Designing a minibinder against 7,8-dihydroneopterin aldolase

The target is 7,8-dihydroneopterin aldolase from Spirochaetota.

Target sequence: MAIIKIKNLKVKTIIGIFNHEREASQDLILNIKIAFNSTIASQTDNIQDTIDYQLLKRTIINSVEKSNFNLLEKLVEYILDIIMSYTLVTSATVEIDKPDALRFVDSVSITSSRKR

Starting binder sequence: NSQEEEGKPLTPEQAESMAQEIQMKFNALQNLAGLLVEKAGAGDKVTKQELEPLRVMQEMLLAKMAEFARRLAKRLAQQ

Computed backbone of the complex, before any changes:
């Protein structure tokens, strides 16, 4: 069992319910933790036996950038759906930071997890 | 994602929401497929572990489409 962390992944998407949010993309920061079965890859040293995290990252970026959800809760579940489609994954945690959501705070965030 | 009651007719808002969810699932599938085609075109091997998420995404998409069709049919039967 191993853990991959994708730290501070920057994406742009339309997110939120206000009119100005529906009309322009916002910067989001993703922090993703993926637990997966590494038994075969640790023995074979073969990329074909593990999760291609570059492919996963690009899929997440492309899918999020084309999305337009109203709620962070829905967006986080969408990202978890993508990650959990990799059957080697045993669990994942996704944190989404929305840095410009509120005045006088650094960010508002949501974190959600899913287990197999 | 099963936040709606299956046995009740869809409202127009619920139908639009389900259609959008179906579109988003299809987009994720398309994005992954496009990246795999790009990888194969560059001469790299596409692994079984990389193909498996396509199959899983297809299954999830088809399940959501079937749910939508069933609930839409129920709405029409109750008009």
């Amino acid at each position: 069992m191993a853990i991959i962390k994708i730290k501070n992944l920057k994406v742009k998407t339309i997110i939120g319910i206000f009119n100005h949010e529906r009309e322009a993309s916002q910067d989001l920061i993703l922090n993703i933790k993926i637990a997966f079965n590494s038994t075969i890859a640790s023995q074979t040293d073969n990329i074909q036996d593990t999760i291609d995290y570059q492919l996963l990252k690009r899929t997440i970026i492309n899918s999020v950038e084309k999305s337009n959800f109203n709620l962070l809760e829905k967006l986080v579940e969408y990202i978890l759906d993508i990650i959990m489609s990799y059957t080697l994954v045993t669990s994942a945690t996704v944190e989404i930071d929305k840095p410009d959501a509120l005045r006088f705070v650094d960010s508002v965030s949501i974190t959600s997890s899913r287990k197999r | 994602n099963s936040q709606e009651e299956e046995g009740k007719p869809l409202t127009p808002e619920q139908a639009e929401s389900m259609a959008q969810e179906i579109q988003m699932k299809f987009n994720a599938l398309q994005n992954l497929a496009g990246l795999l085609v790009e990888k194969a075109g560059a001469g790299d091997k596409v692994t079984k572990q990389e193909l498996e998420p396509l199959r899983v995404m297809q299954e999830m998409l088809l399940a959501k489409m079937a749910e939508f069709a069933r609930r839409l049919a129920k709405r029409l039967a109750q008009q």

Every structure and every shift in binding described here is a computed prediction, not a measurement.

The first trial changes the starting binder from E to Y at position 38 and P to L at position 53. E38 forms a salt bridge with target R58, while P53 rests on target S85 and Y86. Is the pair worth making? Probably not; binding is predicted to fall. The variant finds no reliable placement, so contacts cannot show which edit is responsible.

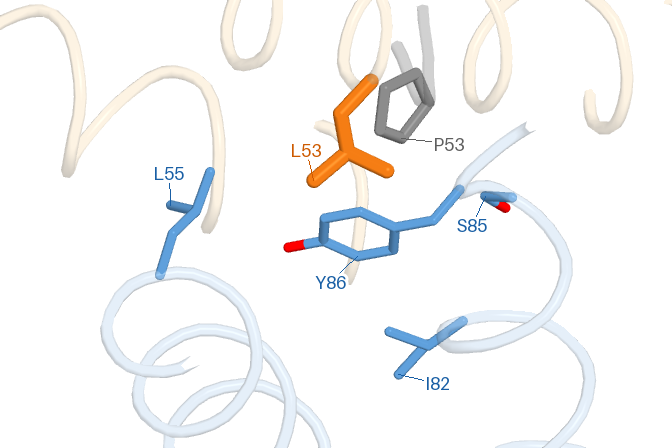
P to L at position 53, with the old side chain gray, the new one orange, and target L55, I82, S85 and Y86 blue. Only one of the repeated predictions is pictured each time, with dashes for its possible hydrogen bonds; the text goes by what most predictions agree on, which may be fewer bonds.

Binder L36 touches target L55. Is L to Q at position 36, with P to D at position 53 beside target S85 and Y86, likely to make the binder stickier? No, it is predicted to be far less sticky. Its placement is uncertain, but either polar replacement could spoil a nonpolar contact.

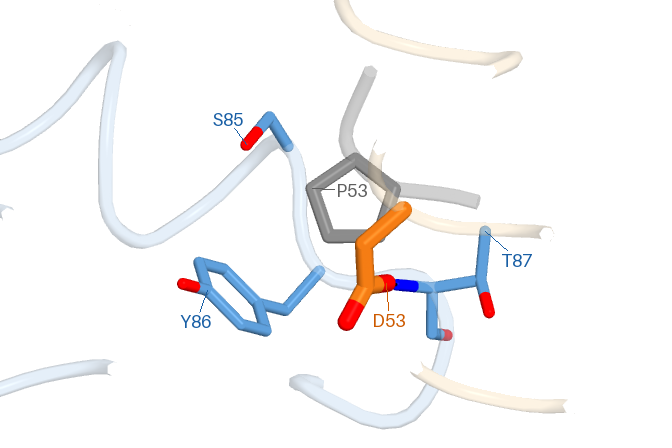
P to D at position 53, near target S85, Y86 and T87.

Binder E38 pairs with target R58, and binder M57 lies against target I82 and S85. Can a variant with E to Q at position 38 and M to L at position 57 out-bind the incumbent, the best design so far? No, a tie is predicted. Q38 hydrogen-bonds to R58 and L57 keeps the S85 contact, which apparently suffices.

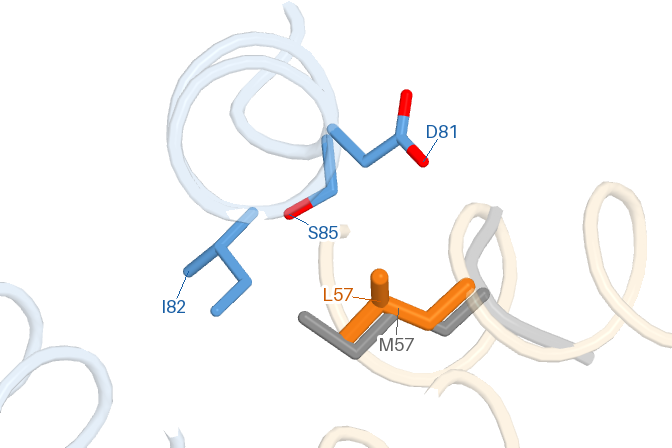
M to L at position 57, near target D81, I82 and S85.

Binder A28 nestles against target Y78 and I82, and binder L36 against target L55. True or false: A to K at position 28 with L to Q at position 36 weakens binding. True, and the predicted loss is large. No dependable complex emerges. Lysine may be too long and charged for alanine's niche, though this trial cannot separate the edits.

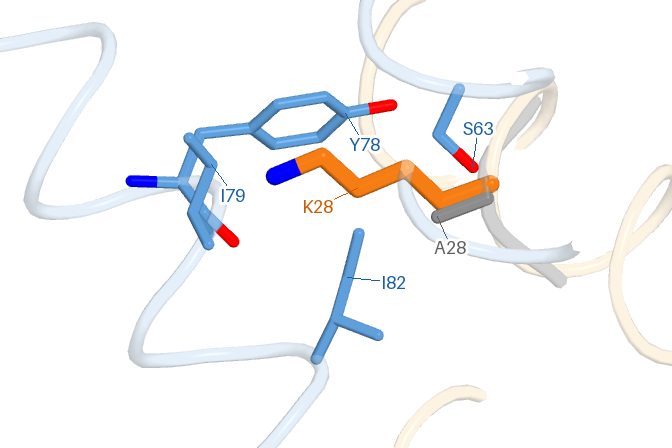
A to K at position 28, overlaid on the earlier pose near target S63, Y78, I79 and I82.

Binder N1 sits in a loop with no lasting target contact. Is binding tighter or looser after N to G at position 1? Neither, by prediction. Glycine makes no lasting contact either, so this terminus probably contributes little.

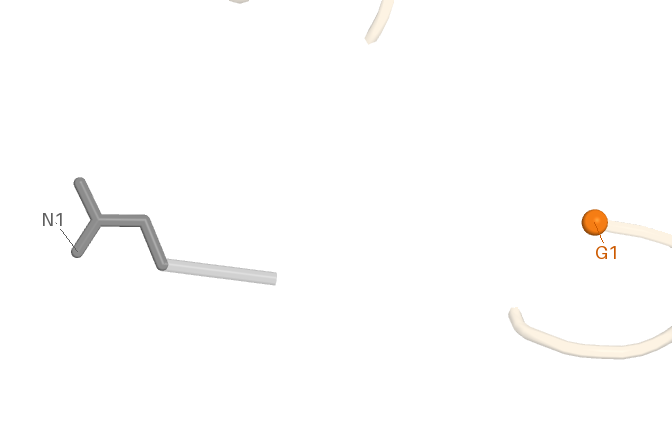
N to G at position 1, with the old binder overlaid on the new pose and no target residue nearby.

Binder Q49 touches target L88, while binder A28 meets target Y78 and I82. Does A to K at position 28 with Q to M at position 49 reduce the binder's hold? Yes, the predicted hold is much weaker. The binder again lacks a convincing placement, and suspicion falls on the lysine shared with the fourth trial.

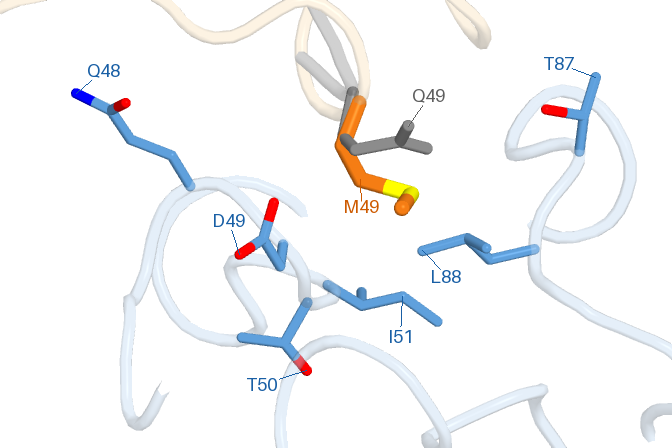
Q to M at position 49, overlaid on the earlier pose near target Q48, T87 and L88.

Binder E52 leans on target T87. Is E to D at position 52 worthwhile? Not for binding; no real change is expected. The shorter aspartate only grazes target S85 and T87, suggesting that close packing here is dispensable.

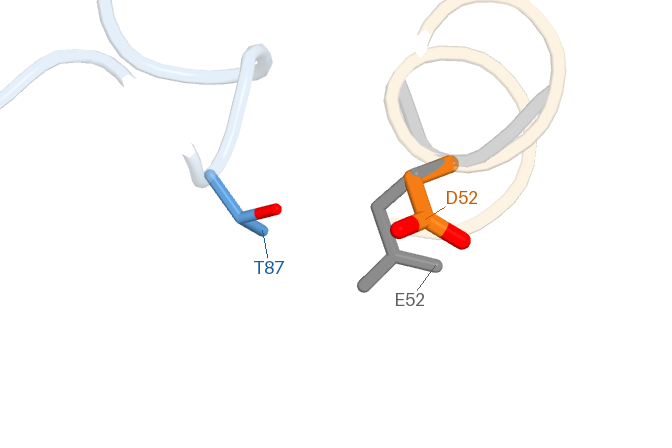
E to D at position 52, beside target T87.

In the binder's third helix, P53 touches target S85 and Y86, and V56 shares the S85 contact. Are P to I at position 53 and V to I at position 56 likely to make it stickier? No, far weaker binding is predicted. No trustworthy arrangement appears; perhaps the added bulk holds the helix away from the target.

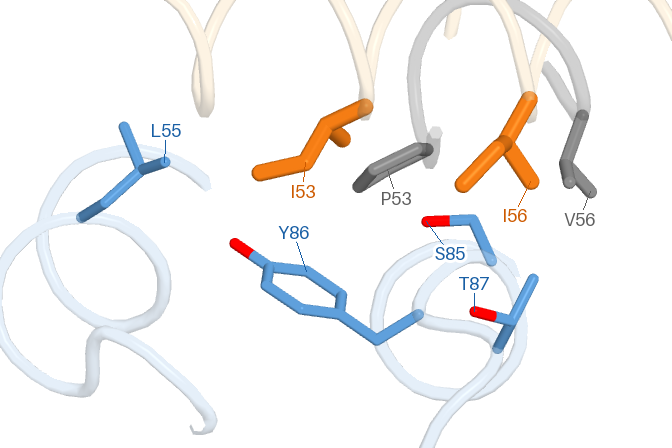
P to I at position 53 and V to I at position 56, near target L55, S85, Y86 and T87.

Can Q to M at position 49 alone, where the binder touches target L88, beat the incumbent? No, the two are predicted to tie. Methionine lies against L88 as glutamine does. This points to the lysine at binder position 28 as the cause of the sixth trial's large loss.

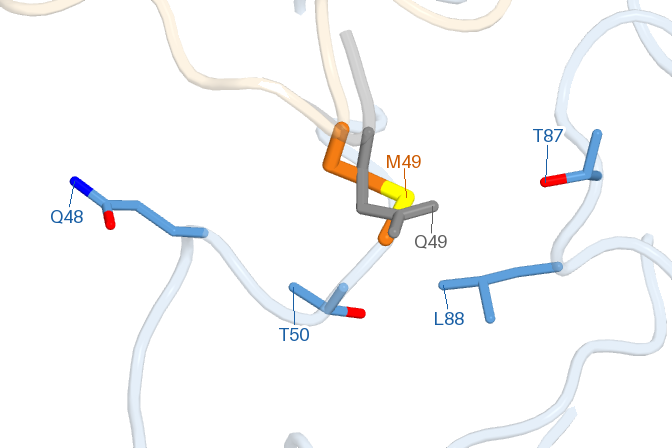
Q to M at position 49, near target Q48, T50, T87 and L88.

The incumbent is still the starting design, whose N31 touches target N62 and hydrogen-bonds to target S63 and K66. True or false: N to A at position 31 loosens binding. False; tighter binding is predicted, and the edit is carried forward. A31 keeps the N62 contact, binder Q30 takes up a hydrogen bond to K66, and binder M60 leaves target D81. Alanine favors a helix more than asparagine does, which may outweigh hydrogen bonds that must compete with water.

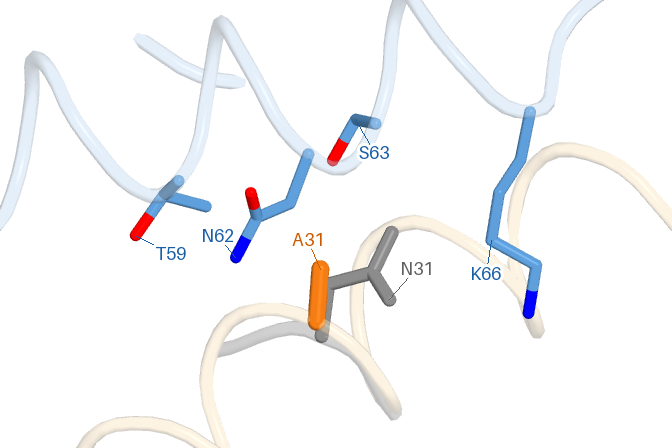
N to A at position 31, near target T59, N62, S63 and K66.

In the new incumbent, E21 just brushes target K74 and A31 touches target N62. Tighter or looser after E to R at position 21 and A to G at position 31? Much looser, by prediction. R21 puts a positive charge near positive K74, G31 has no lasting contact, and binder Q30 loses its bond to target K66. Both repulsion and a more flexible helix could contribute.

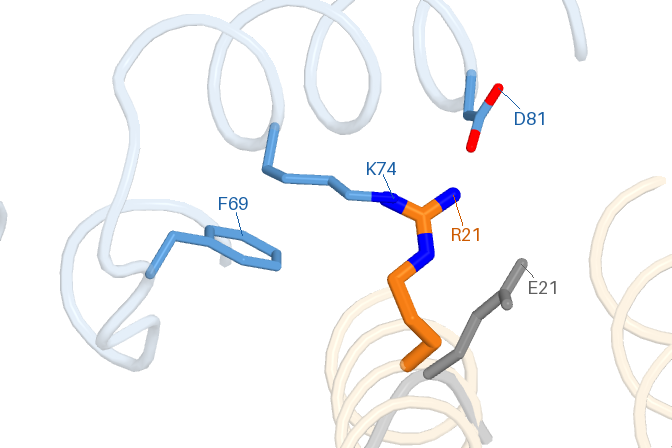
E to R at position 21, near target F69, K74 and D81.

Binder Q20 hydrogen-bonds to target N68, and binder L35 lies across target L55, R58 and T59. Do Q to W at position 20 and L to F at position 35 weaken the hold? Yes, the computed hold is reduced. Both rings keep the old contacts, with W20 also pressing on target N68 and F69 and F35 reaching target N62. Binder M60 regains target D81, while binder Q30 loses target K66. These mostly broader contacts do not explain the decline.

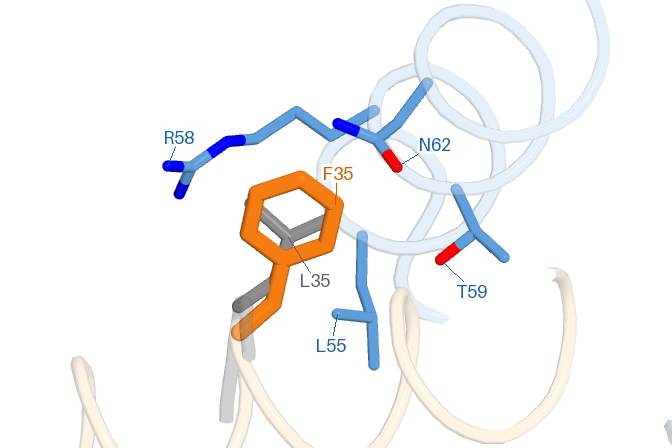
L to F at position 35, near target L55, R58, T59 and N62.

L72, in the binder's third helix, makes no persistent target contact. Is there anything to gain from L to M at position 72? Not in binding, which is expected to stay about the same. M72 also stays off the target. Binder Q30 loses its bond to target K66, hinting that this bond is not essential.

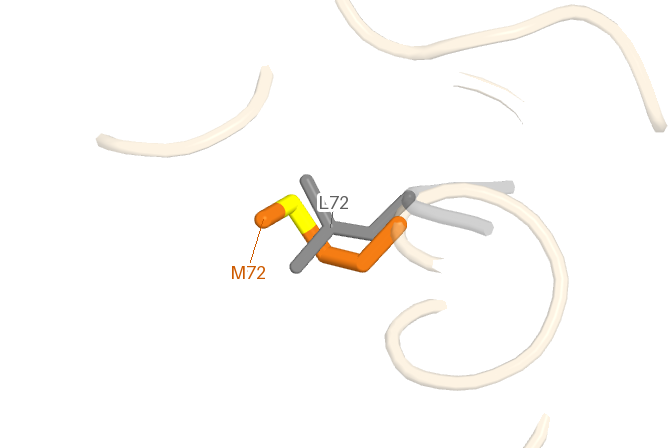
L to M at position 72, with no target residue close enough to draw.

Is L to Q at position 35, replacing the binder leucine on target L55, R58 and T59, likely to add stickiness? No, the variant is predicted to be less sticky. Q35 keeps L55 and R58 but leaves T59 to binder L32. Binder Q20, Q30 and E38 lose their polar links to target N68, K66 and R58, respectively. This patch seems to prefer leucine's shape and nonpolar surface.

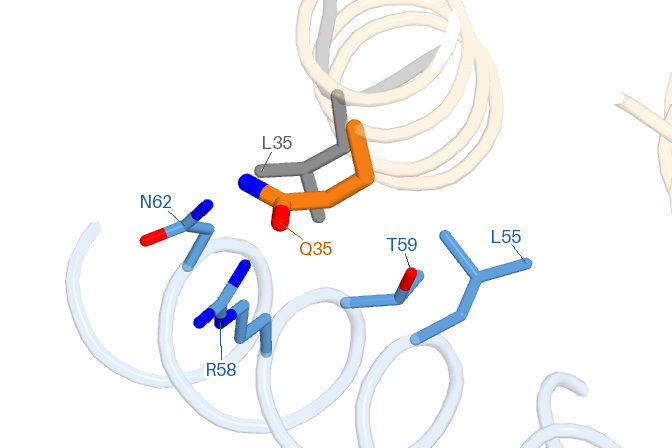
L to Q at position 35, near target L55, R58, T59 and N62.

Binder E16 has no stable target contact, while binder P53 sits on target S85 and Y86. Can E to K at position 16 with P to A at position 53 out-bind the incumbent? Yes, by a wide predicted margin, and both edits are carried forward. K16 stays off the target and A53 keeps both partners, while binder Q20, A31 and L32 ease away from target N68, N62 and L55. Alanine is small and restores a backbone hydrogen-bond donor that proline lacks, so it may steady the helix without crowding. Neither edit is tested alone, however, so the credit remains open.

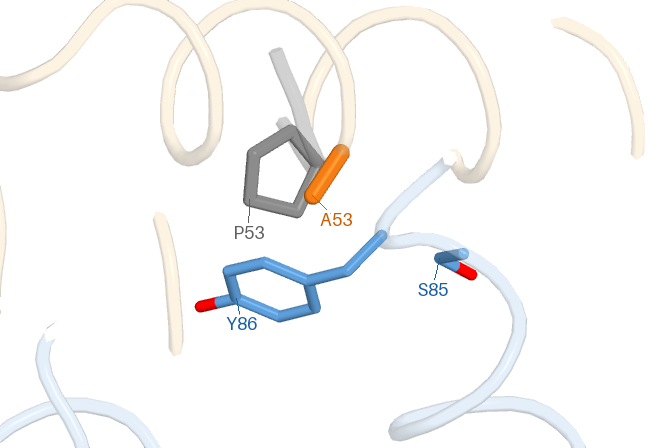
P to A at position 53, beside target S85 and Y86.

Binder A53 now rests on target S85 and Y86. True or false: A to V at position 53 gives weaker binding than the incumbent's. True, far weaker in the prediction. V53 touches the same pair, binder A31 and L32 regain target N62 and L55, and binder Q49 hydrogen-bonds to the backbone of target T50. The contacts do not account for the loss, but valine's branched bulk may suit both the helix and this close approach poorly.

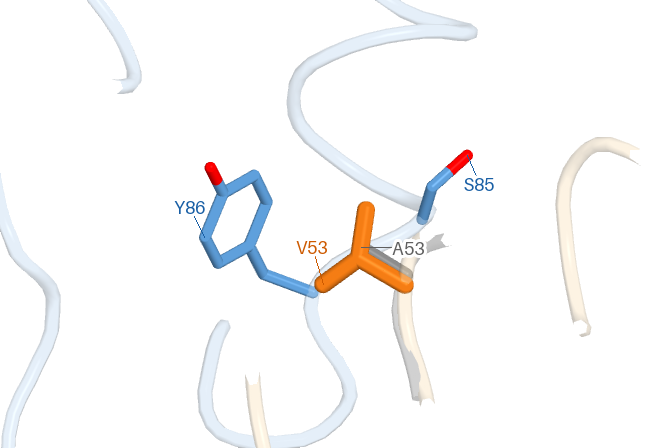
A to V at position 53, beside target S85 and Y86.

Binder P12 makes no regular target contact, while binder E50 touches target L55 near the like-charged target D52. Tighter or looser after P to A at position 12 and E to D at position 50? Neither, according to the prediction. A12 stays clear, and D50 retains both the contact and the likely repulsion, which may explain the tie. Binder K48 gains packing against target Q48 and a salt bridge to target D49, and binder L32 returns to L55, without evident benefit.

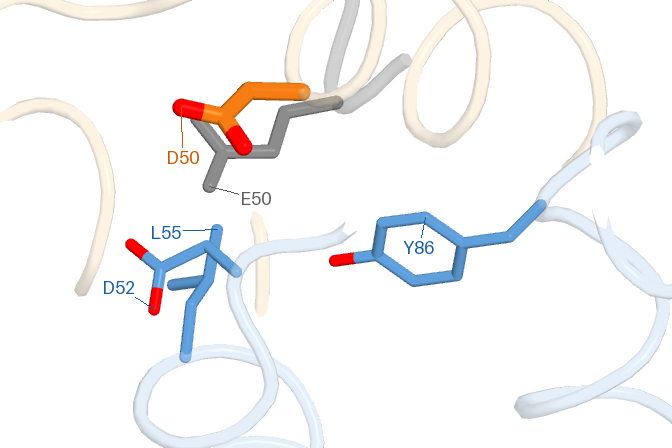
E to D at position 50, near target D52, L55 and Y86.

L36, in the binder's second helix, presses on target L55. Does L to P at position 36 reduce the hold? Yes, a steep drop is predicted. No bound arrangement can be trusted. Proline probably distorts this helix while also removing leucine's nonpolar contact.

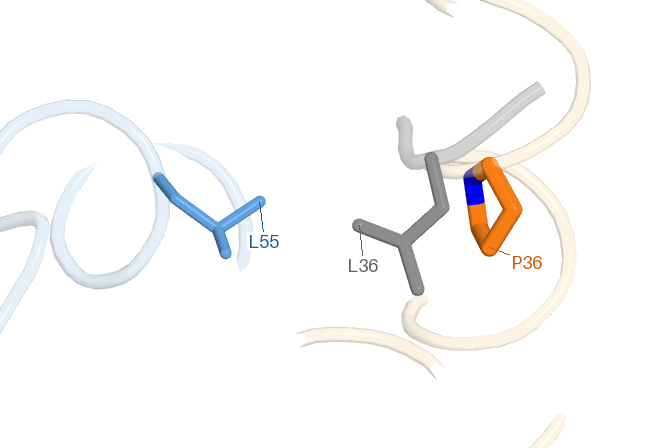
L to P at position 36, beside target L55.

Binder L32 only skims target L55, T59 and Y86. Is L to A at position 32 worth making? Probably not; binding is expected to fall. A32 retains just a faint touch on T59. Leucine may usefully fill space or support the binder's fold despite its light contacts.

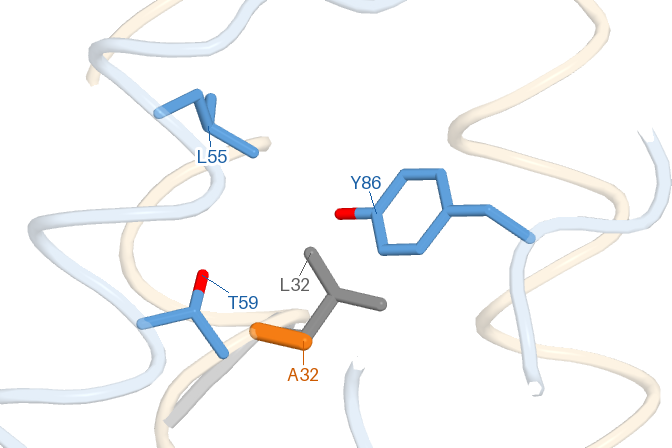
L to A at position 32, near target L55, T59 and Y86.

The best design overall carries E to K at position 16, N to A at position 31 and P to A at position 53. It is predicted to bind far better than the start, with a confidently modelled interface.

Final binder sequence: NSQEEEGKPLTPEQAKSMAQEIQMKFNALQALAGLLVEKAGAGDKVTKQELEALRVMQEMLLAKMAEFARRLAKRLAQQ

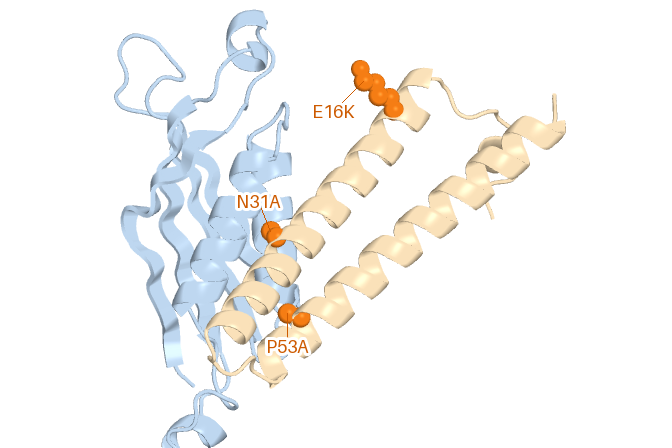
The final complex, with the target pale blue, the binder pale orange and side chains that differ from the start as orange spheres.

The predictions favor a binder that lays nonpolar side chains from two helices against this target. Binder M24 covers target S67, F69 and Y78, binder L35 and L36 meet target L55, and binder V56 and M57 gather around target S85. Around them, binder E38 and K39 pair with target R58 and D52, and binder positions 46 to 48 hold target Q48. Binder positions 49 and 52 tolerate the replacements tried.

They also favor alanine at binder positions 28, 31 and 53, and leucine at 32, 35 and 36. They argue against lysine at 28, larger or branched replacements for alanine at 53, trimming 32, glutamine at 35 and proline at 36, and less certainly against a positive charge facing target K74. On this surface, compact, helix-friendly residues appear to serve predicted binding better than simply adding contacts.